# Substitutions in a nanobody against an arylsulfate sulfotransferase-like protein

Our target is an arylsulfate sulfotransferase-like protein from Hyphomicrobiales, possibly a single domain of it.

Target sequence: MKSPVVKRSIVVAGHKTSVSLEEAFWNGMKEISGLRNMTLSELVGEIDGNRQQGNLSSAIRLFVLDYFKSRAMAAIQAEKVPAQ

Starting nanobody, numbered sequentially along the chain: QVQLVESGGGSVQAGGSLRLSCAASGNIGDLDIVGWFRQAPGKEREGVAALIIQFDSTYYADSVKGRFTVSLDNAKNTVYLQMNSLKPEDTALYYCAAENVGQSKSPGATARFQYWGQGTQVTVSA

Computed backbone of the complex, before any changes:
Amino acid sequence: MKSPVVKRSIVVAGHKTSVSLEEAFWNGMKEISGLRNMTLSELVGEIDGNRQQGNLSSAIRLFVLDYFKSRAMAAIQAEKVPAQ
Amino acid sequence: QVQLVESGGGSVQAGGSLRLSCAASGNIGDLDIVGWFRQAPGKEREGVAALIIQFDSTYYADSVKGRFTVSLDNAKNTVYLQMNSLKPEDTALYYCAAENVGQSKSPGATARFQYWGQGTQVTVSA
């Protein structure tokens, strides 16, 4: 992955937290939060509250990767495709 | 809006190869997942391969693993499906489809992929 790491400040559980992620992961978080009708801070808070990783950035990367992988695999393994 | 146009279909003998192209209008990098699907006469449409664009990750149906390969050419705004060791069972109308996850409002929607091509025919003779 050739994307540079992008640092952003977000509020998690009332505290300002600095998170550094590659642009692809920021884009993924933005898309997932939009789909789930939540703010980026709310989604990060959910990941932080449920994480088993010691590092928040790593937990976010795994969350985004798992989300997109599961979605791609469901499209193939379900073998159901809308005729649109 | 994104429009997808498949090309590269045709007739080939068993054991042969074809490369399908899926050219996108607009920036293909704004899409999240590109899937290749096929529908044989009298059968339901099935997914054969998927590409997660931002992570360059590919996934394949068991029936095509080791024979088909998906790749992306960002400069040409095109996704390819390389099909090797073709079998008569691969005969079908092949579609590319694409999804922007942030624009999908329902996981249970019948049209999970928002953009579809018109399809390109692949015929493999014995």

Every structure and binding effect here is computed, not measured.

## 1. I52V, Q54M, F55W, G102K

In the binder's CDR2, I52 touches target F68 and A72, Q54 touches A24, and F55 sits against A24, F25, V64, L65 and F68. In CDR3, G102 grazes target E31.

Flag on this candidate: a predicted affinity loss. M54 adds target G28 and K102 meets E31, but V52 loses A72 and W55 loses A24. Tryptophan may fit that hydrophobic patch less well.

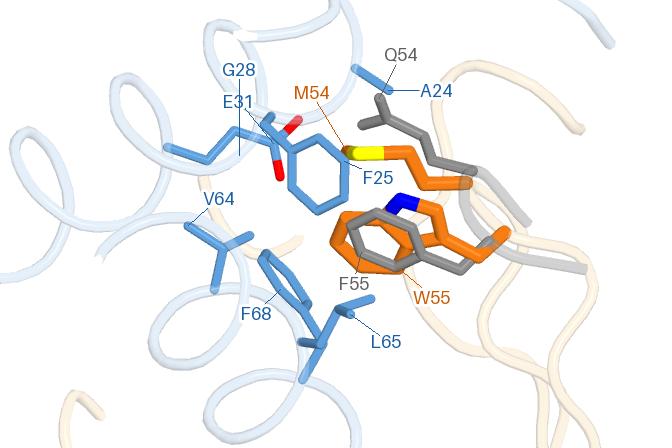
F55W and Q54M near target A24, F25 and F68, with old side chains gray, new ones orange and target residues blue. The close-ups each come from a single predicted structure, whose polar contacts are dashed; a bond that most other predictions lack is treated as absent in the text.

## 2. D32R, F55H, A111G, F113T

We return to the starting baseline. Binder D32 lies by target F68 and the like-charged E31, F55 covers its patch, A111 has no steady partner, and F113 rests on target A75.

We try these, and modelled binding drops sharply. No reliable pose emerges, perhaps because both phenylalanines become more polar.

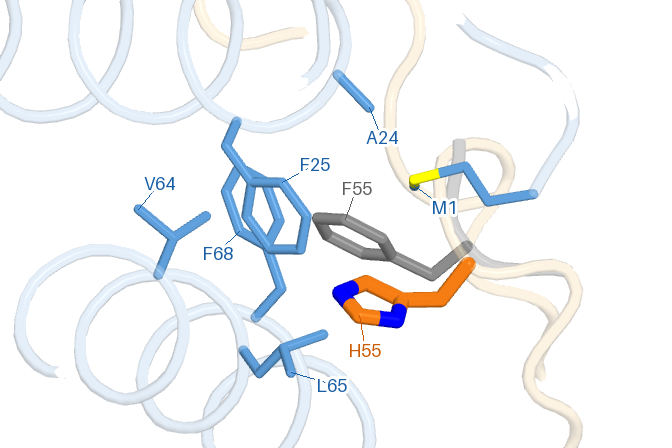
F55H overlaid on the baseline pose, near target F25, V64 and L65.

## 3. F55Y, V101R, G102P, S104D

Binder F55 changes again, along with V101, against target F68 and R71, G102, beside E31, and S104, hydrogen-bonded to R71.

In a word, the prediction is worse, and by a lot. The binder cannot be placed confidently. A hydroxyl in the hydrophobic patch or an arginine beside target R71 could be responsible.

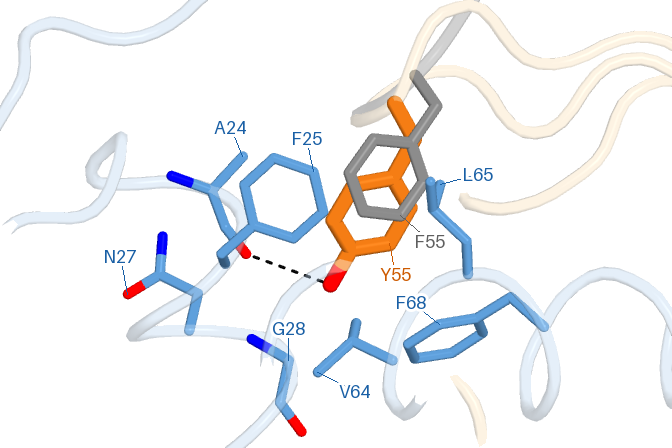
F55Y with target F25, V64, L65 and F68.

## 4. Q54R, V101I, T110R, Q114N

Binder Q54 touches target A24, and V101 touches F68 and R71. Binder T110 and Q114 make no lasting contact.

This complex is predicted to bind less tightly than the baseline. Yet R54 forms a salt bridge with target E31, I101 adds E31 and L35, and R110 reaches R71, A74 and A75. Binder D32 and S104 lose contacts, but that hardly explains the result.

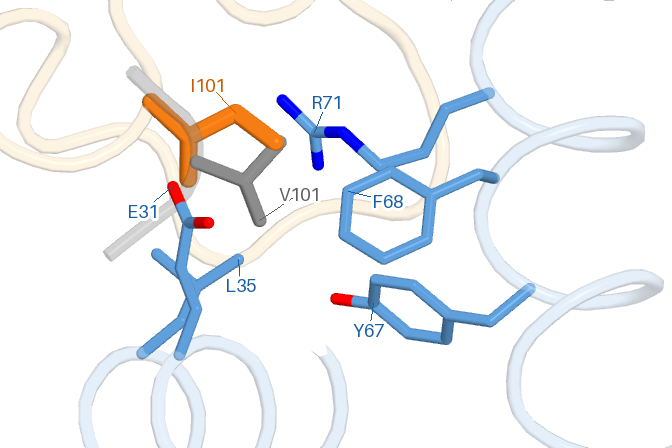
V101I among target E31, L35, F68 and R71.

## 5. G102S, T110A

Binder G102 skims target E31, while T110 has no steady partner.

On evaluation, the computed call is neutral, so the baseline stays. S102 still only skims target E31, and A110 meets A74. These small side chains probably change too little to matter.

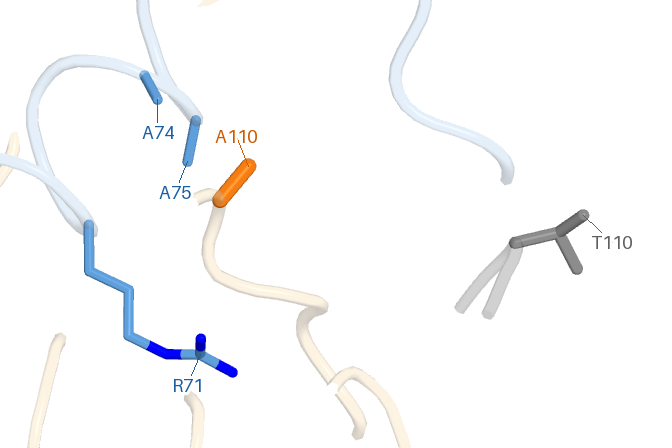
T110A near target R71, A74 and A75, with the old binder overlaid on the new pose.

## 6. I33F, G102R, S104R, F113L

In the binder's CDR1, I33 lies against target R71 and A72. Binder G102 borders target E31, S104 hydrogen-bonds to R71, and F113 covers A75.

The flag here is a large predicted affinity loss, with no dependable pose. F33 may crowd the target helix, and R104 may repel target R71.

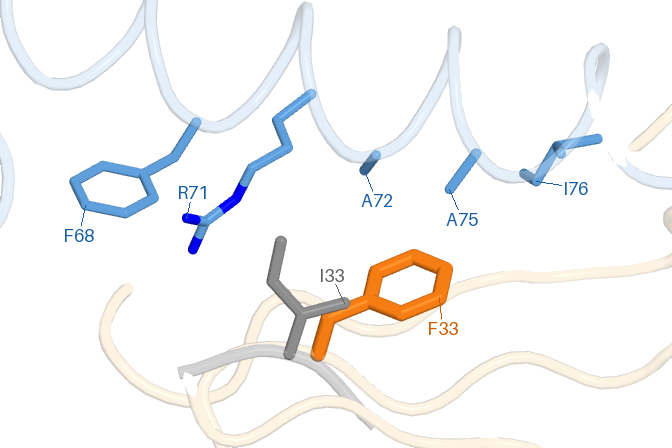
I33F beside target F68, R71 and A72.

## 7. D32E, Q54V, R112P, F113I

Binder D32 neighbors target E31, Q54 touches A24, R112 hydrogen-bonds to the R71 backbone, and F113 touches A75.

We try this set, and binding falls steeply, per the model. The pose is uncertain. Proline might distort CDR3, and once again the ring at binder position 113 is gone.

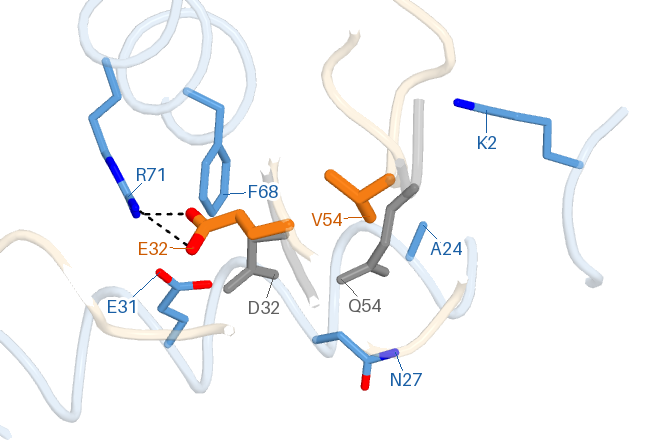
Q54V and D32E near target A24, E31 and F68.

## 8. I33V, I52F

These two binder isoleucines share target A72, with I33 also touching R71 and I52 touching F68.

To sum up the prediction: much worse. No convincing arrangement appears. Both residues stay hydrophobic, so shape is the likely issue, perhaps a ring too bulky for binder position 52.

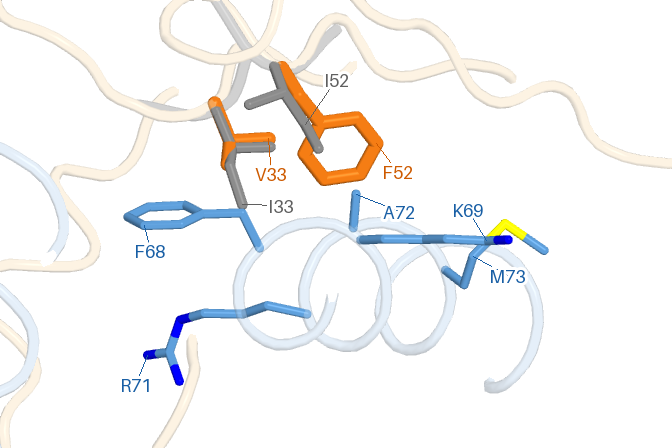
I52F and I33V overlaid on the baseline pose, near target F68, R71 and A72.

## 9. D32S, Q54K, P107D, A111P

Binder D32 faces the negative charge of target E31, and Q54 touches A24. Binder P107 and A111 have no stable contacts.

This complex is predicted to bind more tightly, and it becomes our baseline. S32 hydrogen-bonds to target E31, and K54 forms a salt bridge with it. D107 pairs with target R36 and hydrogen-bonds to Y67, while P111 lies along R71, A74 and A75. Better charge matching probably helps, though we cannot credit any single substitution.

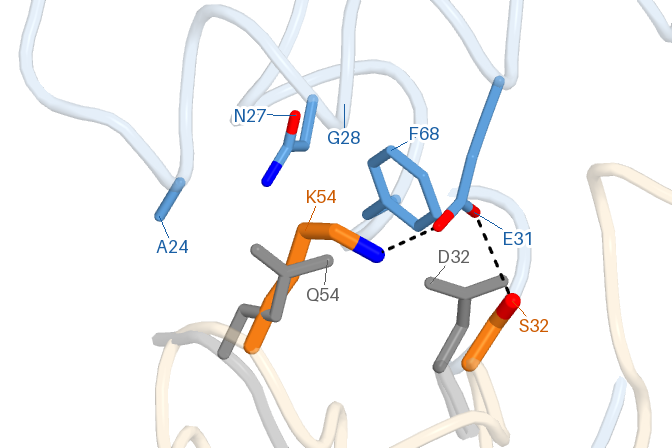
Q54K and D32S with target A24, N27, G28 and E31.

## 10. S32Y, S104F, S106Y, D107W

Binder S32 bonds to target E31, S104 and S106 brush L35, and D107 holds R36 and Y67.

The computed call is strongly unfavorable, and no trustworthy pose remains. Four aromatics may overcrowd the interface, and tryptophan cannot make the aspartate's salt bridge.

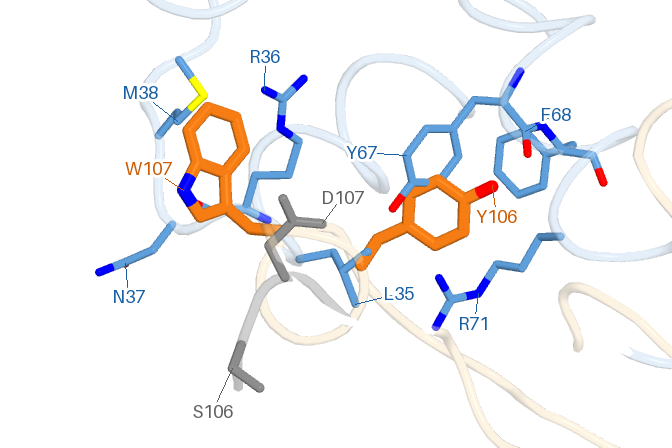
D107W and S106Y overlaid on the baseline pose, near target L35, R36 and Y67.

## 11. I33N, A50L, I52M, P111L

Binder I33 touches target R71, A50 touches A72 and I76, and I52 touches F68 and A72. Binder P111 spans target R71, A74 and A75.

We flag a predicted affinity loss. The pose shifts and the framework picks up contacts, but N33 only grazes target A72, L111 loses A74, and S32 releases E31. Reshaping the central packing seems to unsettle its neighbors.

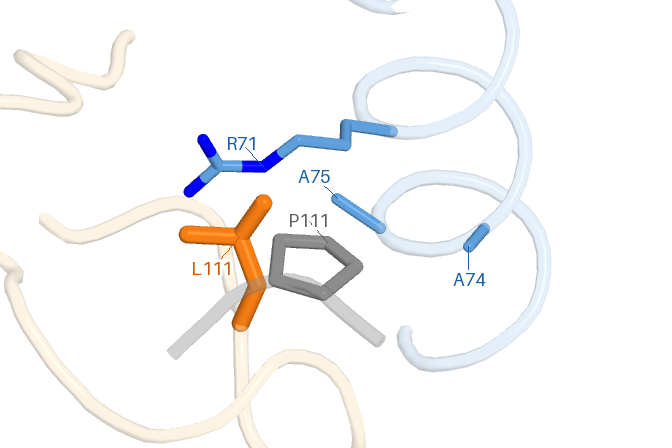
P111L against target R71, A74 and A75.

## 12. I52F, Y59V, V101L, D107E

Binder I52 meets target F68 and A72, Y59 covers K69, A72 and M73, V101 meets E31, L35 and F68, and D107 pairs with R36.

With these in place, modelled binding plunges and the pose is unresolved. I52F is a repeat suspect, though valine also offers far less surface than tyrosine.

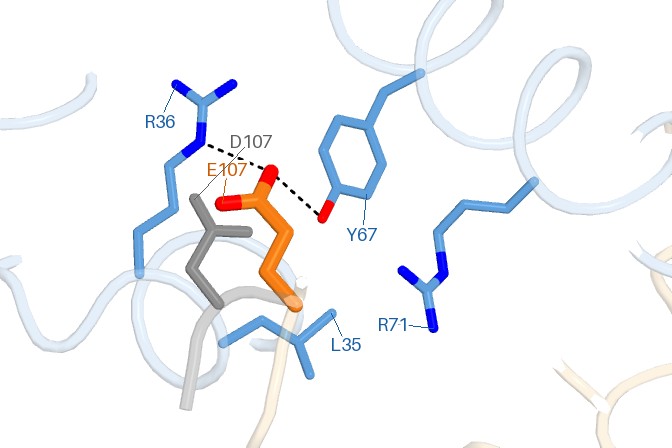
D107E near target R36, Y67 and R71.

## 13. S106W, G108K

Binder S106 lightly touches target L35, and the G108 backbone hydrogen-bonds to target R71.

My summary of this prediction is far worse. The binder finds no reliable placement. This stretch of CDR3 may lack room for large residues, and lysine brings positive charge toward target R71.

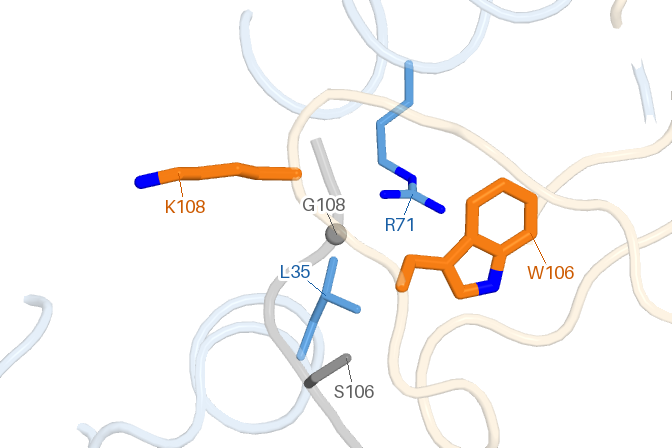
G108K and S106W near target L35 and R71.

## 14. V101I, G102R, T110R, R112E

Binder V101 touches target E31, L35 and F68. Binder G102 grazes target E31, while T110 and R112 graze R71.

This complex is expected to bind more tightly, so all four carry forward. I101 adds target R71, R102 lies against E31, and R110 reaches A74, although S32 loses its hydrogen bond. E112 barely meets target R71 but may ease repulsion. The first three substitutions appeared in losing candidates earlier, so context seems to matter.

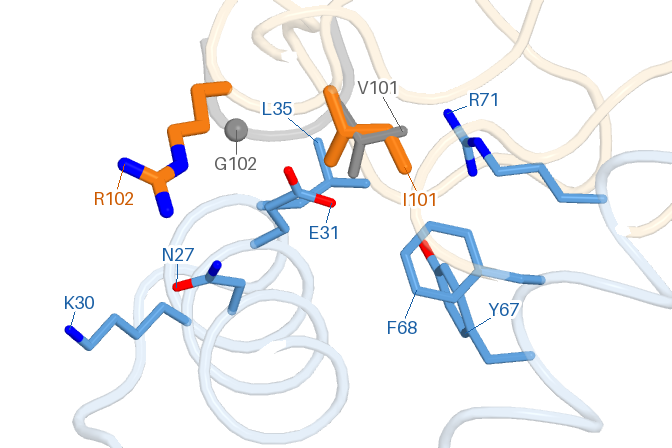
V101I and G102R with target E31, L35, F68 and R71.

## 15. E99Q, R102G

Binder E99 forms a salt bridge with target R71, and R102 rests against target E31.

The predicted verdict is unfavorable, and the baseline stands. Q99 keeps only a hydrogen bond to target R71, and G102 has no steady contact. Hydrogen bonds regained by binder S32 and S104 apparently cannot make up for two lost complementary charges.

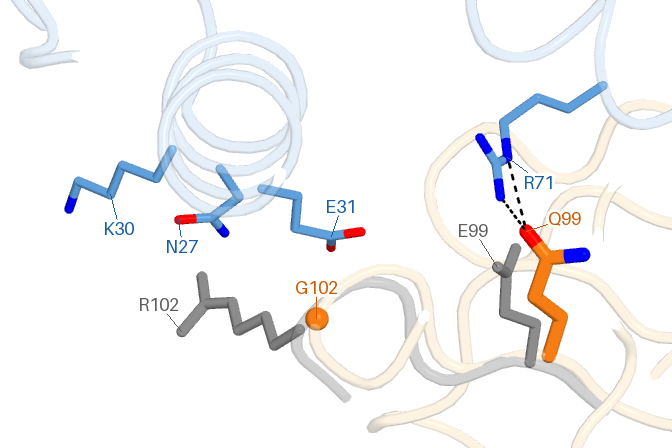
E99Q and R102G near target E31 and R71.

## 16. I52V, A109G

Binder I52 touches target F68 and A72, while A109 brushes S70, R71 and A74.

Flag on this pair: a predicted affinity gain, and both are kept. V52 retains only target F68, and G109 stays peripheral. Binder D107 now packs against target Y67, and R110 replaces G108 as backbone partner to target R71. Glycine may let CDR3 settle, though the contacts leave the cause unclear.

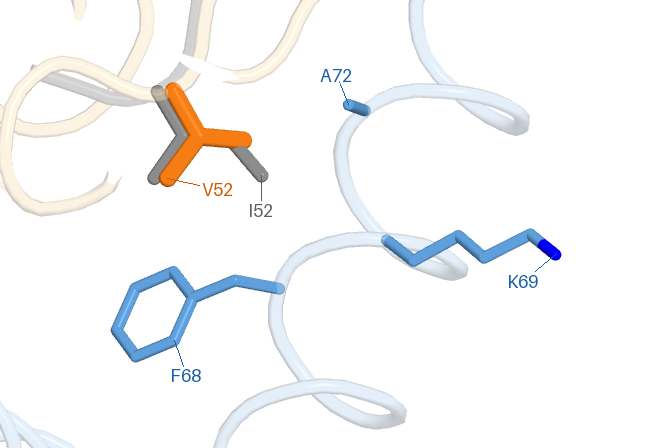
I52V beside target F68, K69 and A72.

## What this target wants

Our best design combines the substitutions of candidates 9, 14 and 16. It has a confidently modelled interface and is predicted to bind far better than the start.

Final sequence: QVQLVESGGGSVQAGGSLRLSCAASGNIGDLSIVGWFRQAPGKEREGVAALVIKFDSTYYADSVKGRFTVSLDNAKNTVYLQMNSLKPEDTALYYCAAENIRQSKSDGGRPEFQYWGQGTQVTVSA

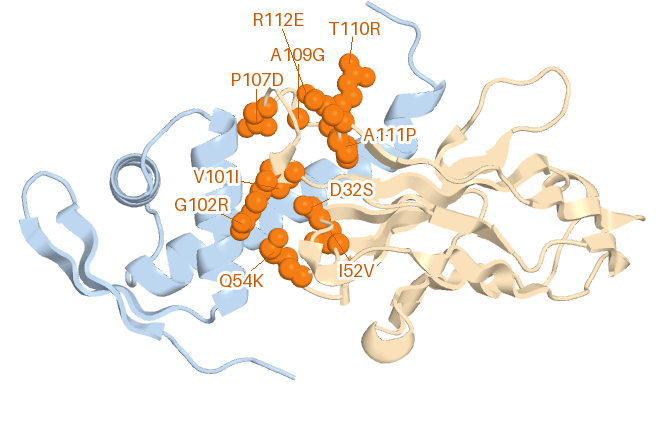
The final complex, with the target pale blue, the binder pale orange and side chains that differ from the start as orange spheres.

The predictions favor well-fitted hydrophobic side chains on the target's helices. Keep binder F55 on target F25, V64 and L65, Y59 over K69, A72 and M73, and F113 on A75. Around target F68, R71 and A72, they favor compact aliphatic residues such as binder I33, A50, V52 and I101, with P111 and R110 reaching toward target A75 and A74.

They also favor matched charges: binder K54 and R102 for target E31, E99 for R71, and D107 for both R36 and R71.

Substitutions always came in groups, so the cautions are inferences. Avoid replacing binder F55 or F113, putting a ring at 33 or 52, loading 104 through 108 with bulky residues, or removing the charges that face target E31 and R71.